# Side-chain chemistry at a minibinder interface with MraZ

A binder for this site on MraZ, a transcriptional regulator from Nitrosomonas eutropha, faces a mixed surface. Nonpolar side chains lie close to acidic and basic ones, and covering the former risks stripping water from the latter without offering them a partner. The design considered here is a helical minibinder of 74 residues. All structures and binding effects described are computed predictions, not measurements.

Target sequence: MFRGSTQLNLDSKGRLAIPAKYRNELFANCGGNIVVTADPSRCLLIYPQPVWEPIEKKLSGFSSFNPQIRSLQRLIIGNACDVEMDGSGRILISAPLRQFAGLQKEVVLAGQGEKFELWDMAKWDLEIDTATACKDGDIPPELEGFSL

Starting binder sequence: SIPEEQKLSKAEFRRELRRLKRRAEEVMREHPENKHIADIFRRYIRWLLRNNPPIEFRAQLWHAIKRFLEELSQ

Each trial mutates the parent, meaning the best design so far, and is judged against it.

## Trial 1

The short version for I37->V with R46->I is likely no change in binding, so the parent stays. In helix 2, the smaller valine keeps target K58 and exchanges L59 for I55 and F62. Isoleucine at 46 gives up a hydrogen bond to the backbone of target G145, which is either dispensable or compensated.

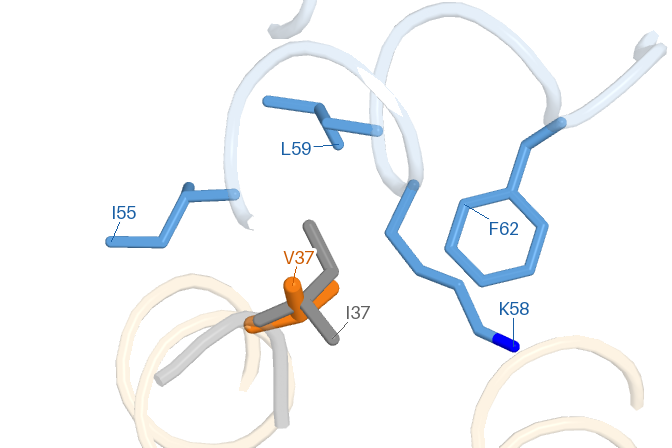
I37->V, with the old side chain gray, the new one orange, and target I55, K58, L59 and F62 blue. Throughout, dashed lines are the polar contacts of just the one model drawn; some don't hold up in repeat predictions, and the text doesn't count them.

## Trial 2

With F41->E and A64->L on the binder, predicted binding falls far below the parent's. Originally F41 rests against target L59 and L72, and A64 against target N66 and I69. The variant cannot be placed reliably, so burial of a charge and crowding by leucine are only plausible explanations.

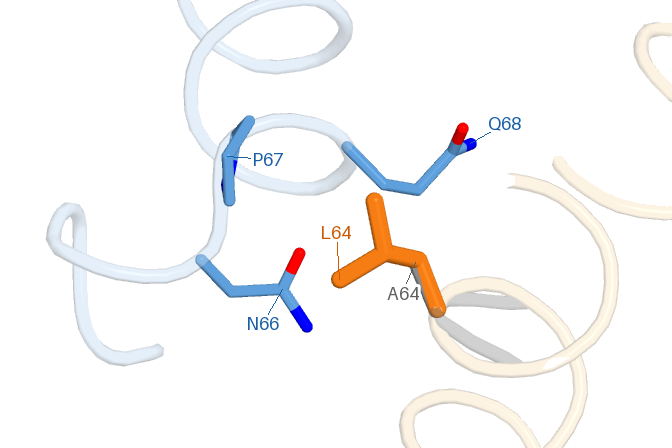
A64->L, with the old binder laid onto the new pose, near target N66, P67 and Q68.

## Trial 3

Should W47->H, L49->I and F68->V be made, recognition of the target is expected to improve slightly, and this variant becomes the parent. Histidine still meets target P40 but lacks tryptophan's backbone hydrogen bond, I49 leaves target E144, and V68 retains target F62. Elsewhere, binder I37 gains target I55 and F62, and binder N34 hydrogen-bonds to target K58. Reduced bulk may let the helices settle better.

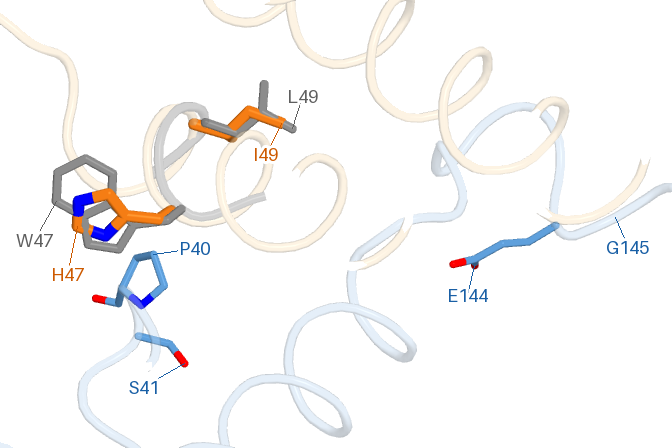
W47->H and L49->I near target P40, S41, E144 and G145.

## Trial 4

Model output for N34->Y with Y44->S indicates greatly impaired binding. Loop residue 34 trades its hydrogen bond to target K58 for packing. Serine at 44 still reaches target L72, but presumably covers much less of that leucine than an aromatic ring does.

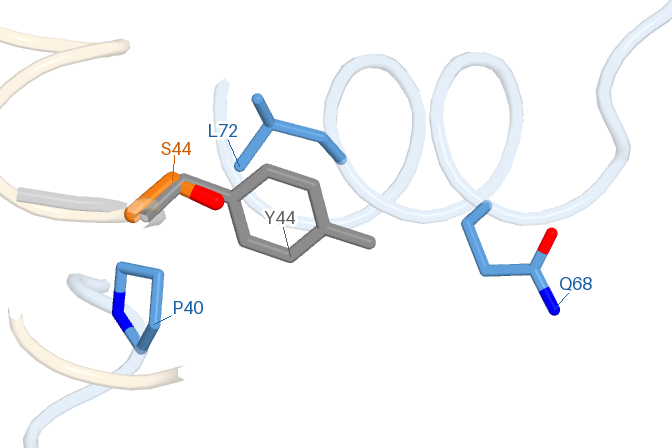
Y44->S near target P40, Q68 and L72.

## Trial 5

Provided I37->F and A64->Q are present, the binder's hold is predicted to loosen. F37 loses target I55, while Q64 adds a hydrogen bond to target S64. Binder F41 also parts from target L72, suggesting that one or both larger side chains prop the surfaces apart.

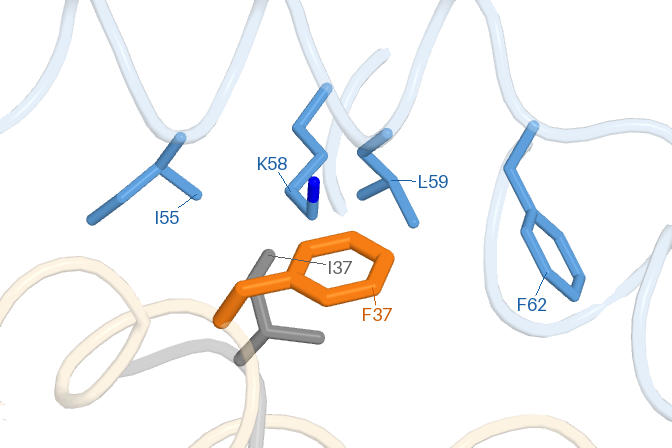
I37->F near target I55, K58, L59 and F62.

## Trial 6

In short, D39->Y, F41->Y and R50->K likely make binding far worse. Binder position 39 exchanges its salt bridge with target K115 for packing and a hydrogen bond to target E117. Y41 brings a hydroxyl into nonpolar surroundings and loses target I69, and K50 pairs with target E142 instead of E127. Any of these could contribute.

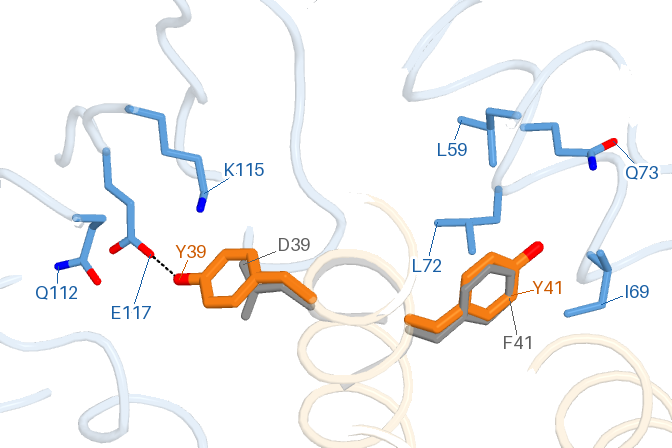
F41->Y and D39->Y near target L59, I69, L72, K115 and E117.

## Trial 7

R19->K and V68->I on the binder raise predicted binding, and both are carried forward. Position 19 has no stable contact in either form. In helix 3, isoleucine's extra carbon lets position 68 reach target I69 as well as F62, making fuller nonpolar packing the likelier cause.

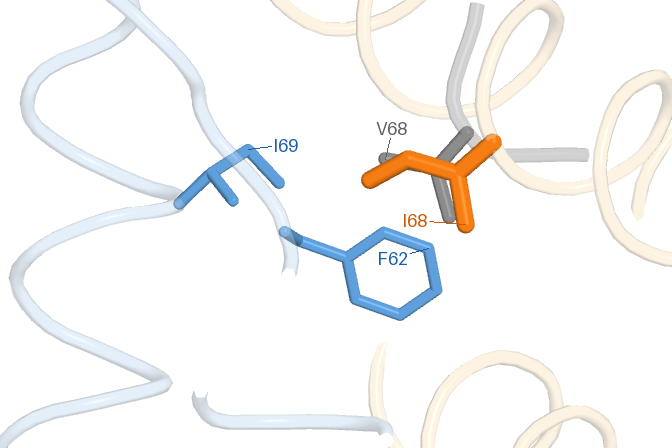
V68->I near target F62 and I69.

## Trial 8

Should H47->F and F57->A be made, predicted recognition continues essentially unaltered, and neither is kept. Either ring at 47 lies against target P40, so histidine's polar atoms appear unnecessary. Position 57 only grazes target Q68 before and after, leaving little to lose.

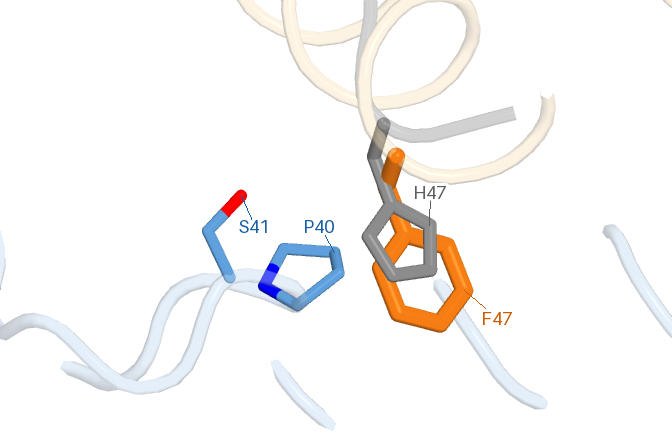
H47->F near target P40 and S41.

## Trial 9

For D39->Y with I49->A, the model reports severely impaired binding. A49 picks up target F146, but Y39 again forfeits the salt bridge to target K115. Two large losses now share this mutation, suggesting that a hydrogen bond to target E117 cannot replace the charge pair.

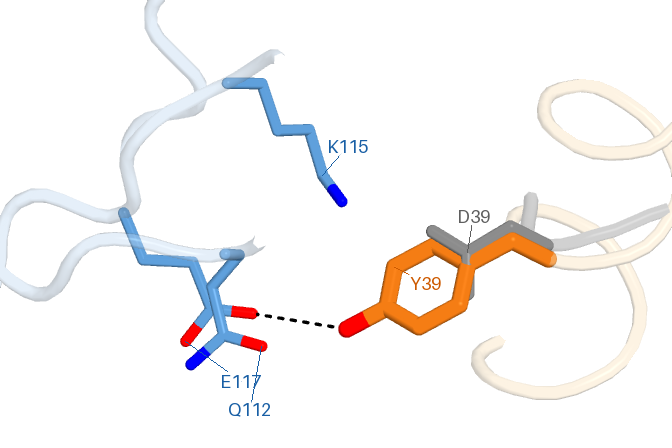
D39->Y near target Q112, K115 and E117.

## Trial 10

With E30->Q and H36->D present, the modelled hold loosens slightly. Position 30 stays out of steady contact. H36 lies against target V51, I55 and E114, whereas aspartate packs only with I55 and sets a negative charge near E114. Repulsion may explain why the pose shifts and binder K35 loses its bridge to that glutamate.

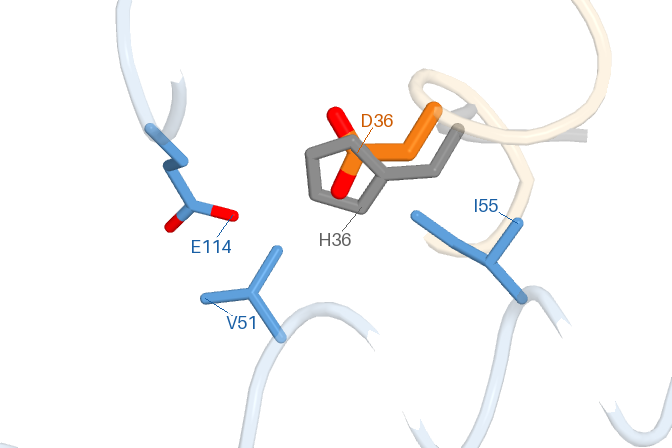
H36->D near target V51, I55 and E114.

## Trial 11

The verdict on N34->Y with I65->V is likely worse binding. Tyrosine increases contact with target K58, while position 65 remains marginal to target I69. Binder L61 loses its contact with I69, perhaps because helix 3 sits less snugly, although N34->Y also figured in an earlier loss.

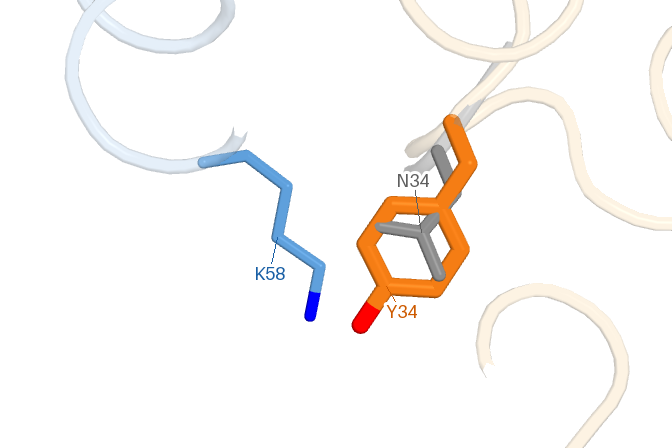
N34->Y near target K58.

## Trial 12

K35->Y, F57->H and E71->L on the binder leave predicted binding flat, and the parent stands. Y35 loses the bridge to target E114, H57 moves onto target Q68, and L71 gives up a faint contact with target F62. In the shifted pose, binder R18 pairs with target D136 and D138, possibly compensating.

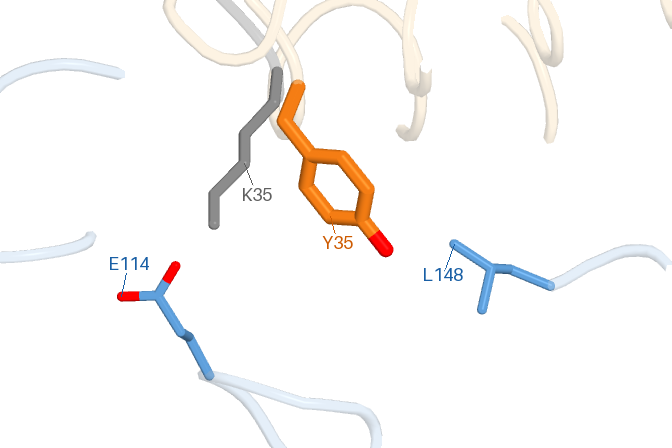
K35->Y near target E114 and L148.

## Trial 13

If H36->A, I37->V and Y44->F are made, recognition is expected to stay about level, so none is kept. Alanine retains only target I55, valine loses target L59, and binder K35 loses its salt bridge. F44 adds target Q68 and I69 to L72, which may offset these losses and suggests that the ring matters more than tyrosine's hydroxyl.

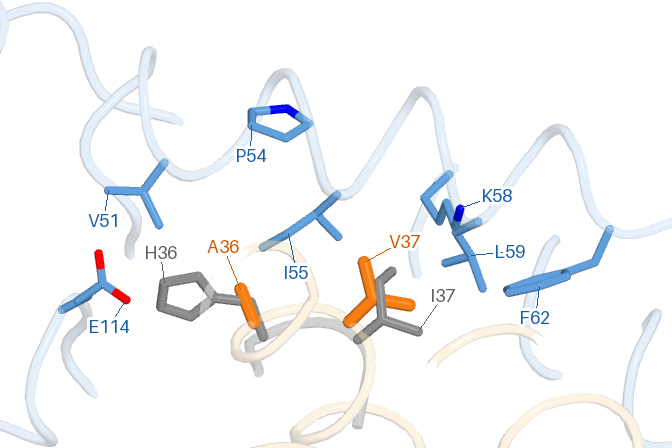
I37->V and H36->A near target V51, I55, K58, L59, F62 and E114.

## Trial 14

Model output for H36->K with I49->E shows impaired binding. K36 preserves histidine's packing and bridges to target E114, but binder K35 loses that same partner, so no charge pair is added. E49 makes no lasting contact, though its charge may suit the target's acidic C-terminal region poorly.

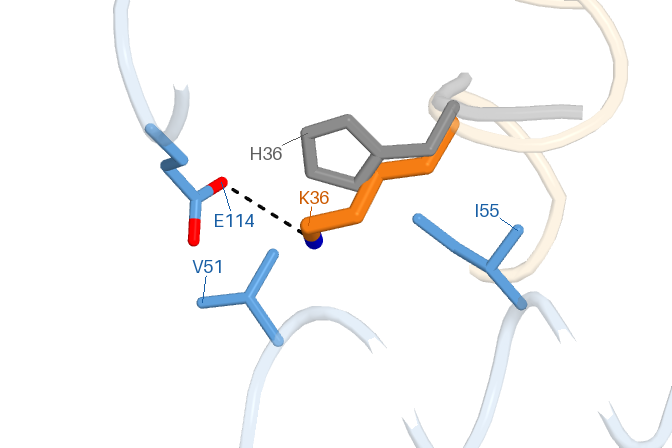
H36->K near target V51, I55 and E114.

## Trial 15

Provided H47->F and Q60->S are present, the predicted hold stays much the same, and the parent is retained. Phenylalanine again stands in for histidine against target P40, consistent with proline's general compatibility with aromatic rings. Either residue at 60 merely brushes target N66.

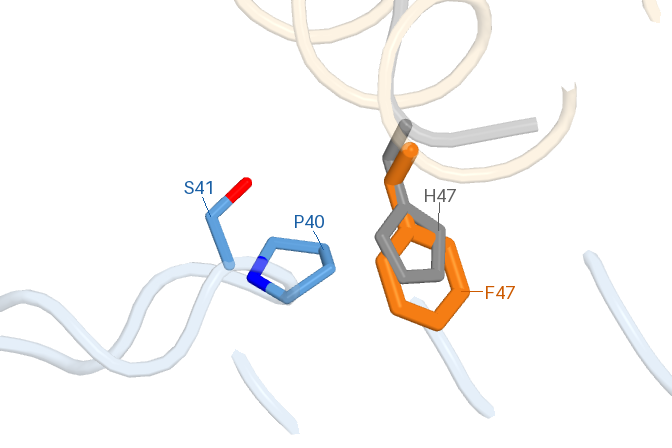
H47->F near target P40 and S41.

## Trial 16

Briefly, L61->S with I65->F likely worsens binding. L61 covers target Q68 and I69, whereas the small, polar serine scarcely reaches N66 and Q68. F65 now presses against target I69, but the pose shifts, and the added ring apparently fails to replace the leucine's packing.

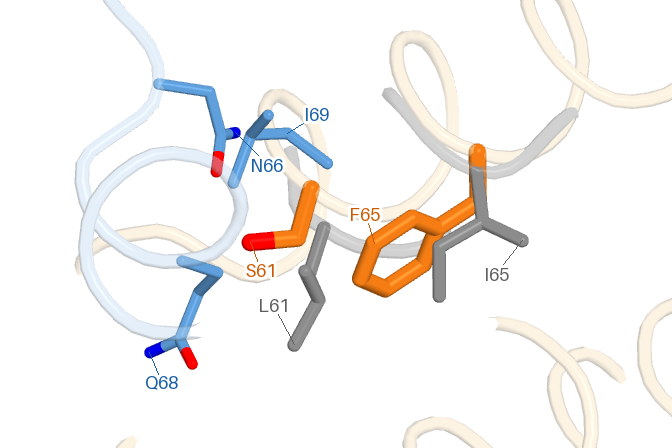
L61->S and I65->F near target N66, Q68 and I69.

## Trial 17

With E5->D and I37->V on the binder, predicted binding rises slightly, giving a new parent. Loop position 5 has no steady partner. Valine releases target L59 but keeps I55, K58 and F62, while binder F57 and L72 gain target Q68 and K58, respectively. Since I37->V appeared in two neutral trials, its own benefit is probably small at most.

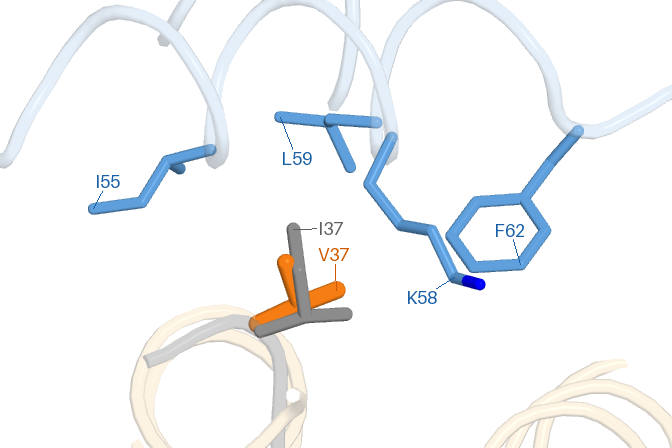
I37->V near target I55, K58, L59 and F62.

## Trial 18

Should R46->Y, A64->G and I68->W be made, recognition is predicted to deteriorate sharply. Y46 hardly reaches target E127, and glycine, a poor helix former, reduces contact with target N66. Tryptophan spreads onto target S63 and S64, while binder F41 loses target L59 and binder L61 loses target I69. The large ring may disturb neighbouring packing.

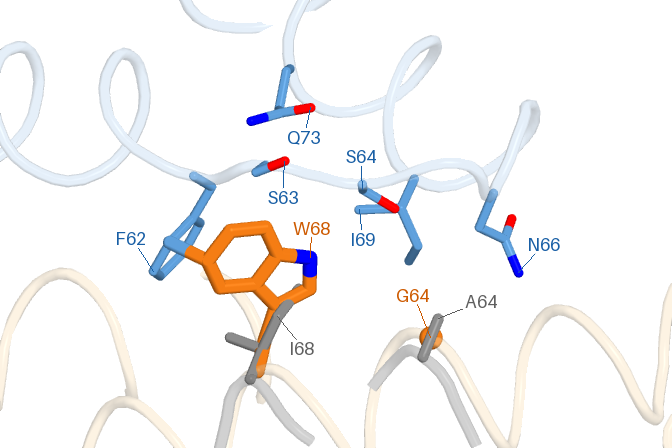
I68->W and A64->G near target F62, S63, S64, N66 and I69.

## Trial 19

For L17->M, F57->A and E71->Q, the model gives essentially unaltered binding, and none is adopted. Position 17 lacks a stable contact, and Q71 meets target F62 as glutamate does. Alanine surrenders most contact with target Q68, again suggesting that the ring at 57 is expendable.

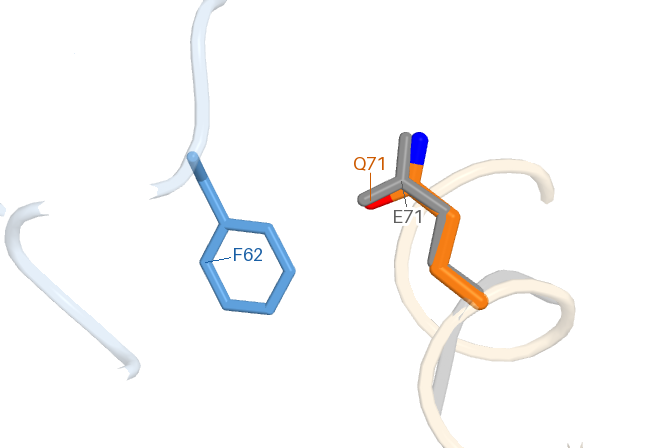
E71->Q near target F62.

## The resulting design and the target's preferences

The best design is that of trial 17, predicted to bind far better than the start. It carries E5->D, R19->K, I37->V, W47->H, L49->I and F68->I, the last by way of valine.

Final binder sequence: SIPEDQKLSKAEFRRELRKLKRRAEEVMREHPENKHVADIFRRYIRHLIRNNPPIEFRAQLWHAIKRILEELSQ

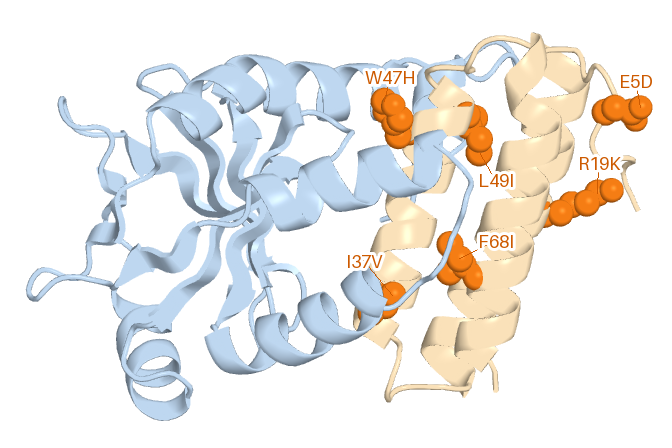
The final complex, with the target pale blue, the binder pale orange, and side chains differing from the start as orange spheres.

Binder helices 2 and 3 carry the interface. Because mutations always come in groups, preferences at single positions remain inferences. Against the nonpolar patch of target I55, L59, F62, I69 and L72, the predictions favor valine or isoleucine at 37, phenylalanine at 41, an aromatic ring at 44, leucine at 61 and isoleucine at 68. Alanine suits 64, beside target N66, and histidine or phenylalanine suits 47, against target P40.

Among charged contacts, the predictions most clearly favor binder D39 opposite target K115. Binder R43 pairs with target D39 and E117 but is never varied, and the bridge from binder R50 to target E127 is never tested alone. Binder K35 and H36 complement target E114, although both can be replaced in some combinations.

The predictions disfavor added polarity at 41, serine at 44 or 61, tyrosine at 34 or 39, an acid at 36, and bulky rings at 37 or 68. Overall, they favor nonpolar side chains that fill the site without crowding it, bordered by complementary charges.